# Designing a minibinder against FliW

The target was the flagellar assembly protein FliW from Anaerovorax.

Target sequence: MKVNTKYFGELEINTEEVLSFTEGLFGFESEKQFILIRFDDDTILCLQSLKESELAFIVMNPFHLFPNYTPMLSNSELQDLDATTSTDLFYYVIAVIHEPFQNTTINLKCPIAVNPEKKKAKQVILENSNYAMRETIVSVEEKEGLSCSY

Starting minibinder: EKTFFDYLEEYAKKKGNGKLEEVIKMAKEIIKDAKDDSDVRDALRRILSKADGLTSEIKEDLQKFVSSADEEELRKKAPFILLYIILFILARQ

This is the structural model for those sequences.
């Protein structure tokens, strides 16, 4: 199928890759259908609306930078995604590219959970977590040198 | 199947933008090298010097990070750095 995209103009995509967001995204609840366009790997992706060409989000695999990330969904959230456990799902987090680059953040608090078999997706809030909505991707410099620097 | 950078390369070719094509080709090599655990610092410096679509302020900010981060951090963050470069070049086209 053909999709008008924010960054590439018109693209031909496989209809089997369309994700259904039954409740949309926070702030964009009327947008029900998106595709994921991968970079060269699964680290960064573009989540592109099918209907609104200017509506696209940069998302990333949170486990790339935060390997101990542990999203846990409620039973109702799992049921909405036709999933049995939180580990049955793929997770992506919206990245906000900021100037300067060091201010770039990801939303670990509100991941997008995807059932890859059902092609269903939902943005959720991890209410019982200390994860940040604006977690910087740049590590604290000189951590290894803290004990040596003084 | 095609990736973000494959679509960008096709877009740059259709627009006749040879400088953007070169930047995208350099970006693809940096991501490949990062996956192979190669040091990517010098390649990131080279792509920044060729990225004519960026302001001097953006180049300085990125060069500061590329110079101060350790090798592992650069490999992990290279996709974000490359995305940042390319999106700002596209915004100026």
């Amino acid at each position: 199928m053909k999709v008008n995209t924010k960054y590439f103009g018109e693209l031909e995509i496989n209809t089997e890759e369309v994700l259904s967001f039954t409740e949309g995204l926070f702030g964009f609840e009327s947008e029900k259908q998106f595709i994921l366009i991968r970079f060269d790997d699964d680290t960064i992706l573009c989540l592109q609306s099918l209907k609104e060409s200017e509506l696209a989000f940069i998302v990333m695999n949170p486990f790339h930078l935060f390997p101990n990330y542990t999203p846990m969904l409620s039973n109702s959230e799992l049921q909405d995604l036709d999933a049995t456990t939180s580990t049955d799902l793929f997770y992506y987090v919206i990245a906000v590219i900021h100037e300067p680059f060091q201010n770039t953040t990801i939303n670990l608090k509100c991941p997008i959970a995807v059932n890859p078999e059902k092609k269903k997706a939902k943005q959720v809030i991890l209410e019982n977590s200390n994860y940040a909505m604006r977690e910087t991707i740049v590590s604290v410099e000189e951590k290894e040198g803290l004990s040596c620097s003084y | 199947e095609k990736t973000f950078f494959d679509y960008l390369e096709e877009y740059a070719k259709k627009k006749g933008n040879g400088k953007l094509e070169e930047v995208i080709k350099m970006a693809k090599e940096i991501i490949k090298d990062a996956k192979d655990d190669s040091d990517v610092r010098d390649a990131l410096r080279r792509i920044l010097s060729k990225a004519d679509g960026l302001t001097s302020e953006i180049k300085e900010d990125l060069q500061k990070f590329v110079s101060s981060a350790d090798e592992e951090e650069l490999r992990k963050k290279a996709p974000f750095i490359l995305l940042y470069i390319i999106l700002f070049i596209l915004a100026r086209q």

All structures and binding effects described here were computed, not measured.

## Binder helices 1 and 2

For the Lys28Asp variant, predicted binding stayed level with the starting design, which remained the baseline. The binder's Lys28 had only grazed target Asp40, and aspartate made no lasting contact, so the position probably contributed little.

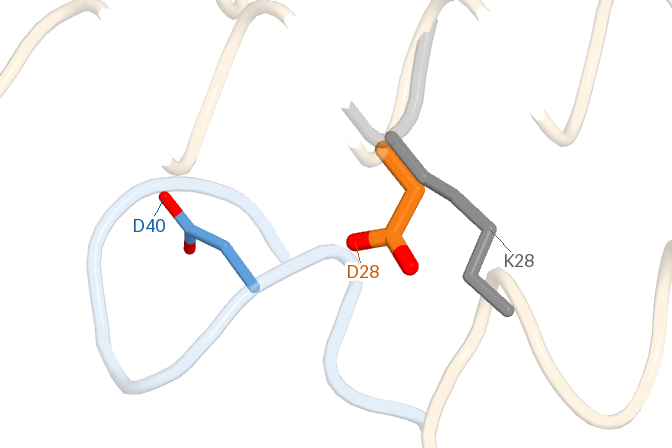
Lys28Asp near target Asp40, with the old side chain gray, the new one orange and target residues blue. The close-ups each come from a single predicted structure, whose polar contacts are dashed; the text follows the consensus of the predictions, so the two can differ.

Tyr11His left the modelled complex about as stable and was not kept. Both rings packed against target Phe8, suggesting that the smaller, more polar histidine could do the same job.

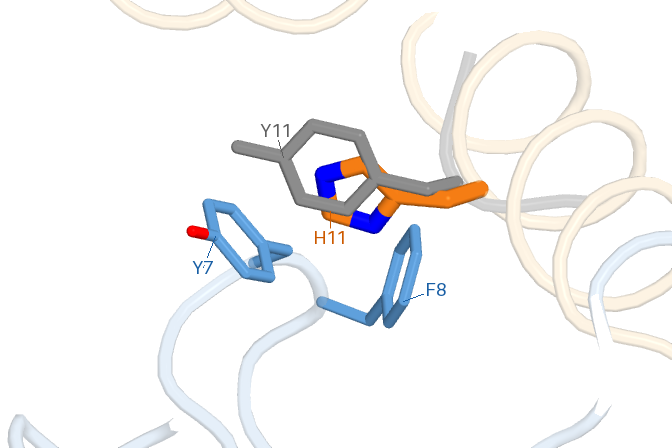
Tyr11His beside target Tyr7 and Phe8.

Against the baseline, Phe4Trp with Lys35Ile likely lost on binding. The binder's Phe4 had packed against target Phe8, Phe39 and Cys46, while its Lys35 formed a salt bridge with target Asp41. Tryptophan's bulk or the missing charge could have been responsible, but the variant could not be placed reliably on the target.

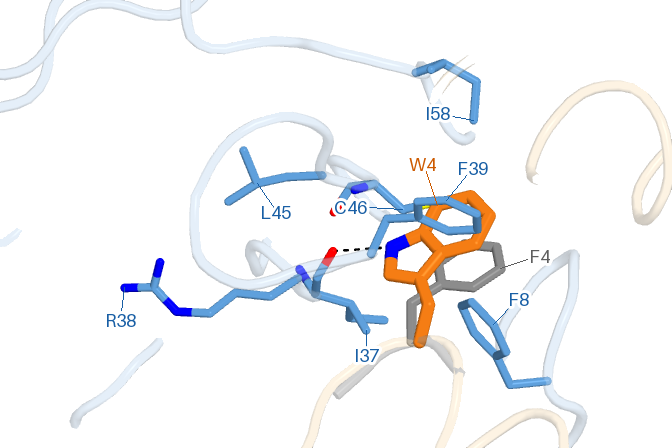
Phe4Trp among target Phe8, Ile37, Arg38, Phe39 and Cys46.

## Helix 5 and the start of helix 1

Lys77Leu was predicted to bind better and became the baseline. The lysine, in binder helix 5, had packed against target Leu65 and hydrogen-bonded to the backbone of Ile137. Leucine gave up that bond but packed against Leu65, Ile137 and Val138. This nonpolar patch apparently suited a hydrocarbon side chain better than a charged one.

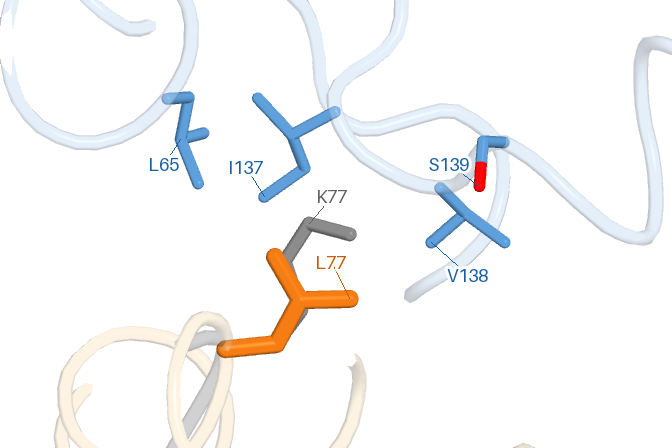
Leucine replacing the binder's Lys77 beside target Leu65, Ile137 and Val138.

The computed effect of Ser68Thr with Phe80Gln was a reduction in binding, and the pair was dropped. Binder position 68 went from a glancing contact to no persistent one. At position 80, glutamine still reached target Ile44, Met60, Phe101 and Ile137 but lost Leu65. A polar amide among these hydrophobic residues was a plausible cost, although neither mutation was tested alone.

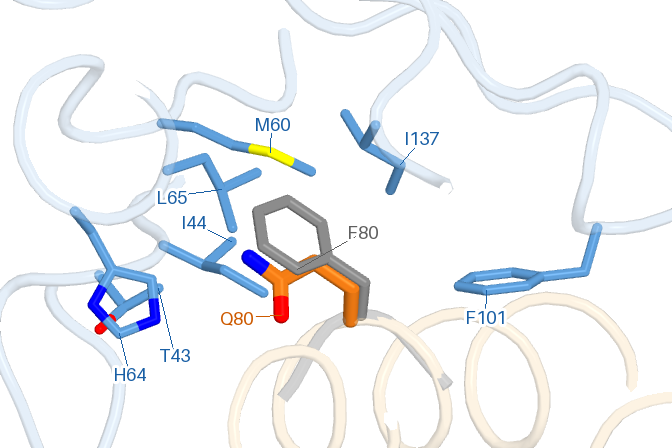
Phe80Gln among target Ile44, Met60, Leu65, Phe101 and Ile137.

Phe4Ser with Phe80Tyr brought a loss in predicted engagement and was also set aside. Serine added a hydrogen bond to the backbone of target Arg38 but lost packing against target Tyr7, and neighbouring binder residues shed contacts too. Tyrosine hydrogen-bonded to target His64 and touched Thr43 while losing Leu65. The new polar bonds seemingly did not repay the lost packing.

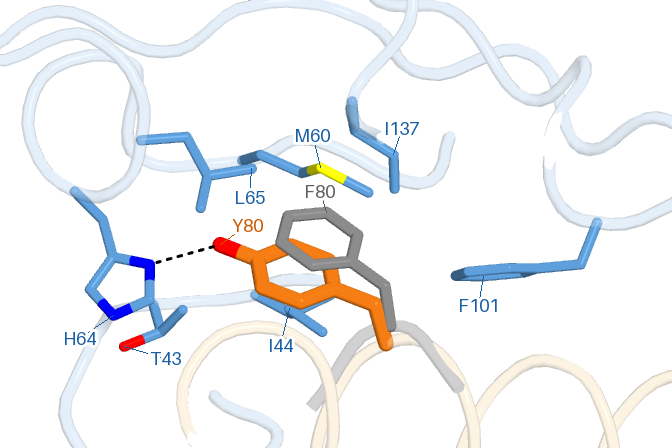
Phe80Tyr near target Thr43, Ile44, His64 and Leu65.

With Phe4Met and Pro79Lys, predicted binding grew stronger, and both joined Leu77 in the baseline. Methionine kept the backbone hydrogen bond to target Arg38 and packed against Phe8, Ile37, Arg38, Phe39, Leu45 and Cys46, perhaps because a flexible chain could follow that surface better than a ring. The binder's Pro79 had rested on target Thr43 and Ile44; lysine instead lay against Phe39 and formed salt bridges with Asp40 and Asp41, while binder Lys35 lost its own bridge. Either mutation could have supplied the gain.

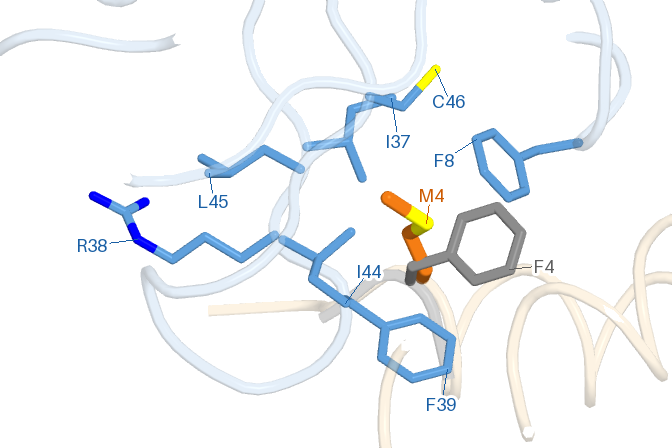
Phe4Met among target Phe8, Ile37, Arg38, Phe39, Leu45 and Cys46.

## Around target Phe39

Glu73Asp with Leu83Arg greatly destabilized the modelled complex and was discarded. Aspartate kept the hydrogen bond to the backbone of target Ser139 and added one to its side chain. The binder's Leu83 had packed against target Phe39 and Ile58; arginine lost Ile58, touched Ile44 and formed salt bridges with Asp40 and Asp41. Binder Met4 and Tyr7 also lost packing, hinting that helix 1 had been disturbed.

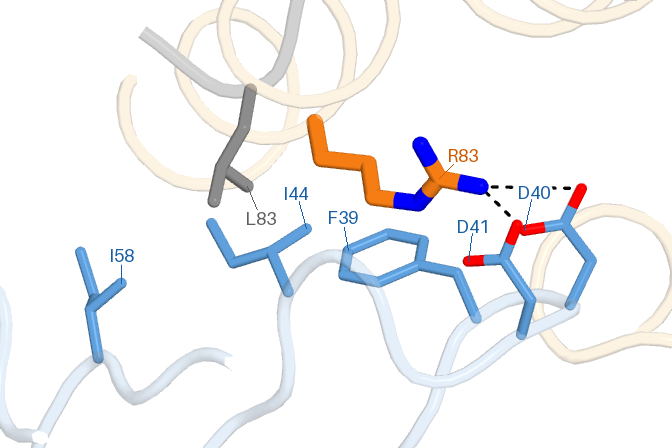
Leu83Arg near target Phe39, Asp40, Asp41, Ile44 and Ile58.

Lys76Arg with Leu83Tyr likely lost heavily on binding, so the baseline stood. Arginine exchanged a backbone hydrogen bond to target His64 for packing against Leu65 and a bond to the backbone of Ile137. Tyrosine at 83 traded target Ile58 for Ile44, and binder Met4 and Tyr7 again lost contacts. The repetition cast suspicion on position 83.

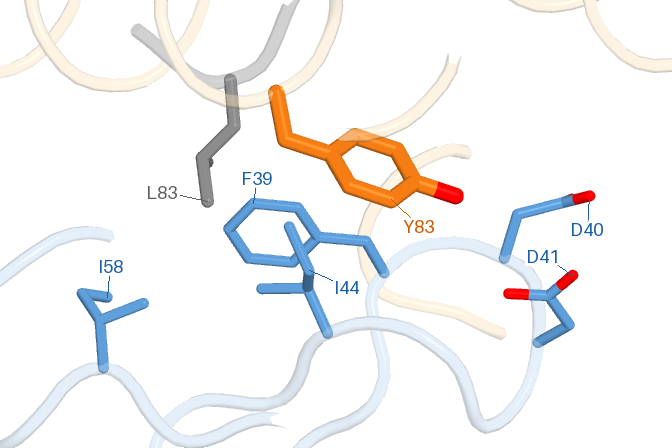
Leu83Tyr beside target Phe39, Ile44 and Ile58.

Phe5Trp was predicted to bind worse and was not adopted. Tryptophan touched the same target residues, Phe39 and Asp40, but binder Ile31 lost contact with Asp40, and binder Lys79 with Phe39. The larger ring may have crowded its neighbours.

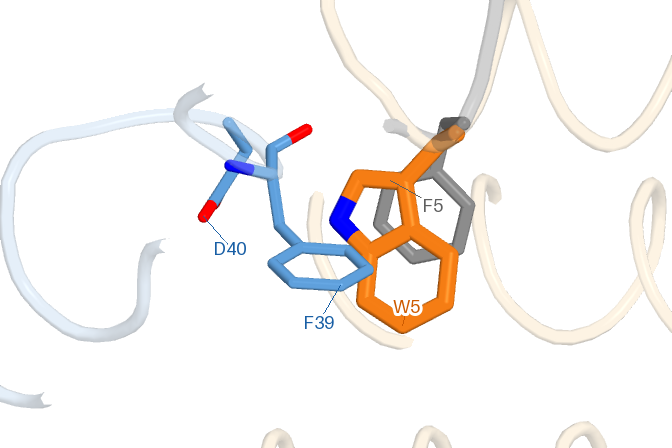
Phe5Trp against target Phe39 and Asp40.

The computed effect of Leu83Ala was a large reduction in binding, and leucine stayed. Alanine still touched target Phe39 but no longer reached Ile58, and binder Met4 and Tyr7 lost packing once more. This single mutation isolated the position. With charged, aromatic and small replacements all sharing these losses, leucine's particular shape seemed to fill the site and help seat helix 1.

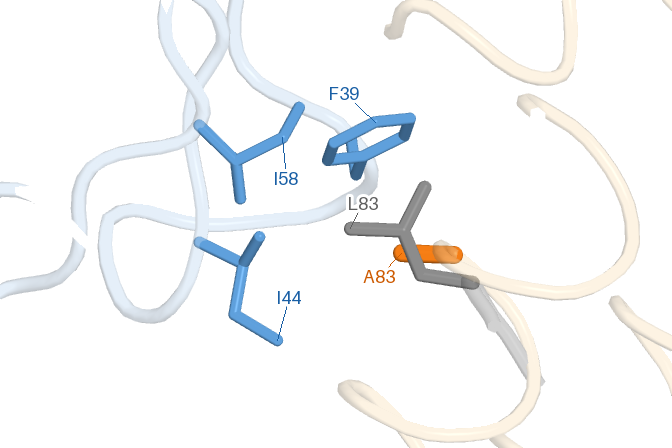
Leu83Ala beside target Phe39, Ile44 and Ile58.

Leu82Glu brought a steep loss in predicted engagement and was rejected. The binder's leucine had only brushed target Phe39, and the variant had no dependable placement, so contacts did not explain the result. The charge may have disrupted the binder's own core or been repelled by target Asp40.

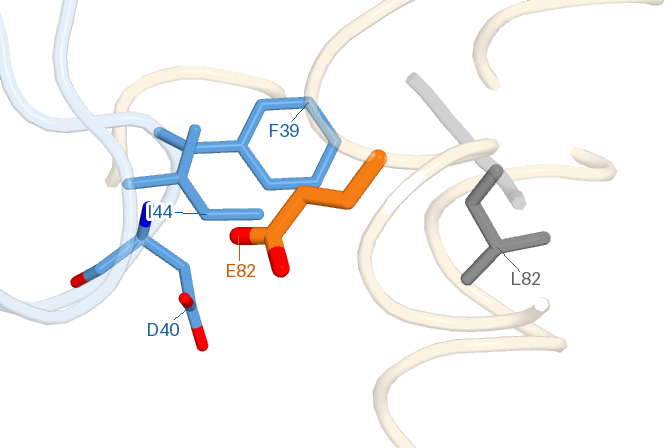
Leu82Glu near target Phe39, Asp40 and Ile44, with the variant laid onto the earlier design's pose.

## Along helix 5 and the neighbouring helices

For Leu87Glu, predicted binding weakened, leaving the baseline in place. The binder's leucine had packed against target Tyr7 and Ile58. Glutamate kept Tyr7 and hydrogen-bonded to it but lost Ile58, while binder Lys76, Leu77 and Tyr84 each lost an interaction. A carboxylate was probably a poor match for this largely nonpolar spot.

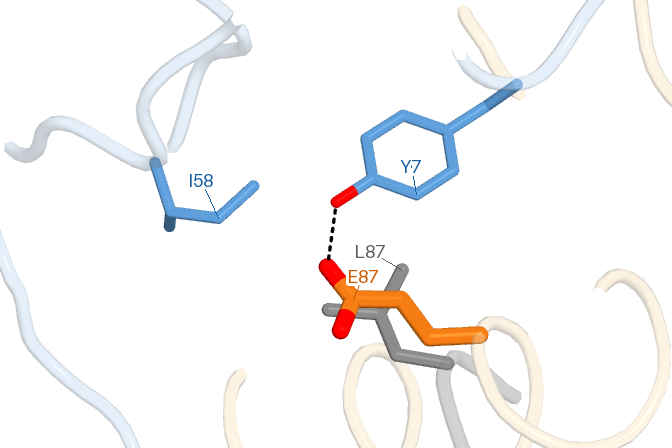
Leu87Glu beside target Tyr7 and Ile58.

Glu73Leu with Phe80Leu stabilized the modelled complex, and both entered the baseline. At binder position 73, leucine exchanged the hydrogen bond to target Ser139 for packing against Val138 and a backbone hydrogen bond to Glu141. Leu80 kept target Ile44 and Phe101 and gained Ile97, but lost Met60, Ala95 and Ile137. Unlike glutamine and tyrosine, it kept that position wholly nonpolar. Still, the gain could have come from position 73, where an acid was removed from near the target's glutamates.

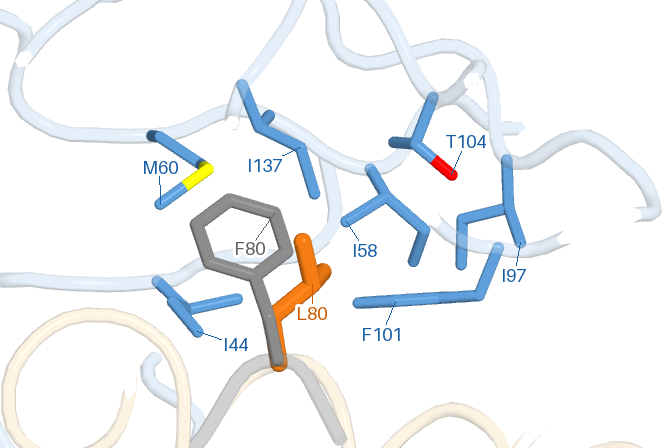
Phe80Leu among target Ile44, Met60, Ile97, Phe101 and Ile137.

Against this baseline, Lys50Asn likely tied on binding and was not retained. Neither side chain, in binder helix 3, made sustained contact with the target.

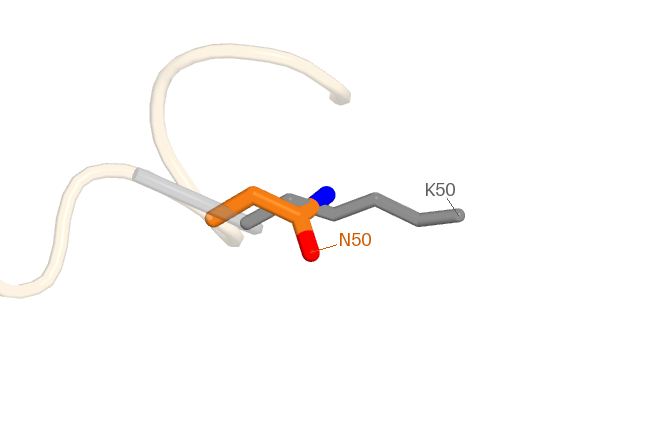
Lys50Asn, with no target residue close enough to be drawn.

Tyr84Ile with Ala91Glu was predicted to bind about equally, so the baseline held. Isoleucine packed against target Ile97 and Phe101 as tyrosine had, suggesting that the aromatic ring was dispensable. The binder's Ala91 had made no regular contact, and glutamate only skimmed target Tyr7.

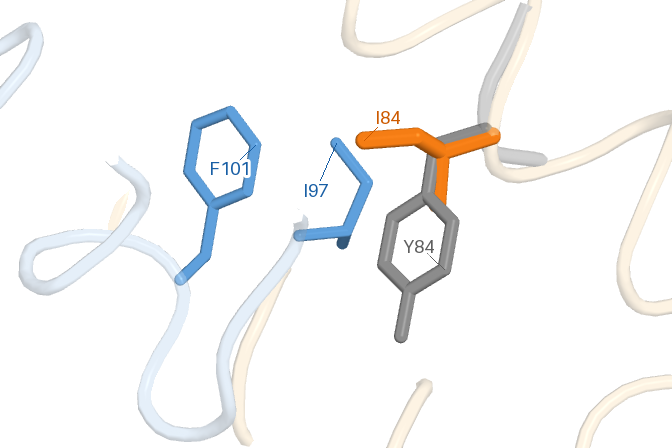
Tyr84Ile against target Ile97 and Phe101.

The computed effect of Ile31Pro was weaker binding, and it was left out. The binder's isoleucine had packed against target Phe39 and Asp40, whereas proline held neither. Lacking a backbone amide hydrogen, proline may also have distorted helix 2.

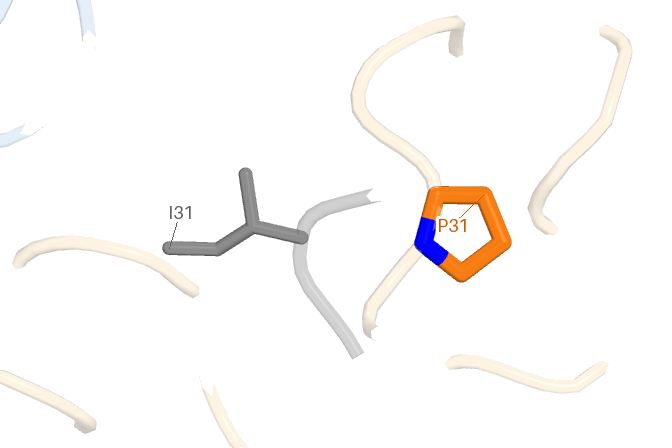
Ile31Pro, with the old binder laid onto the new pose and no target residue close enough to be drawn.

## The interface as a whole

The best design carried Phe4Met, Glu73Leu, Leu77, Lys79 and Leu80, the last three replacing lysine, proline and phenylalanine. It was predicted to bind far better than the starting design, with a confidently modelled interface.

Final sequence: EKTMFDYLEEYAKKKGNGKLEEVIKMAKEIIKDAKDDSDVRDALRRILSKADGLTSEIKEDLQKFVSSADEELLRKLAKLILLYIILFILARQ

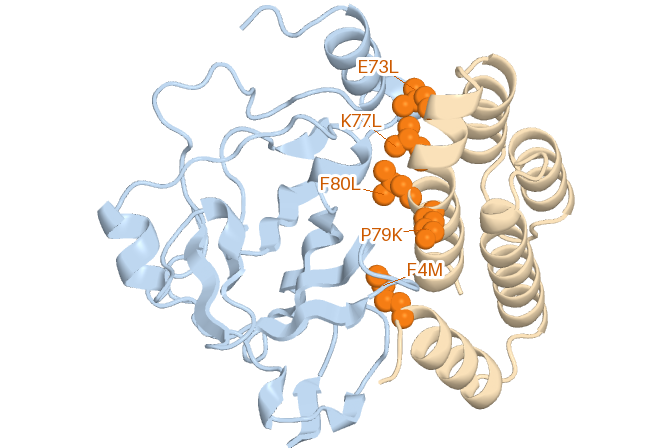
The final complex, with the target pale blue, the binder pale orange and side chains that differ from the start as orange spheres.

The predictions favored a largely hydrophobic binder face built on helices 1 and 5. The clearest single-mutation evidence supported Leu83 against target Phe39 and Ile58, Leu77 against target Leu65 and Ile137, and Leu87 near target Tyr7. Binder Phe5 and Ile31 were preferred around target Phe39, as was Leu82 despite its slight contact.

Paired mutations supported, less directly, a flexible Met4 reaching target Leu45 and Cys46, leucines at 73 and 80, and a positive Lys79 facing target Asp40 and Asp41. Binder positions 11, 28, 50, 84 and 91 tolerated the replacements tried.

The predictions argued against resizing Leu83, enlarging Phe5, placing glutamate at 82 or 87, and putting proline at 31. Polar groups at 80 were also suspect. Extra hydrogen bonds and salt bridges generally did not appear to make up for lost hydrophobic fit.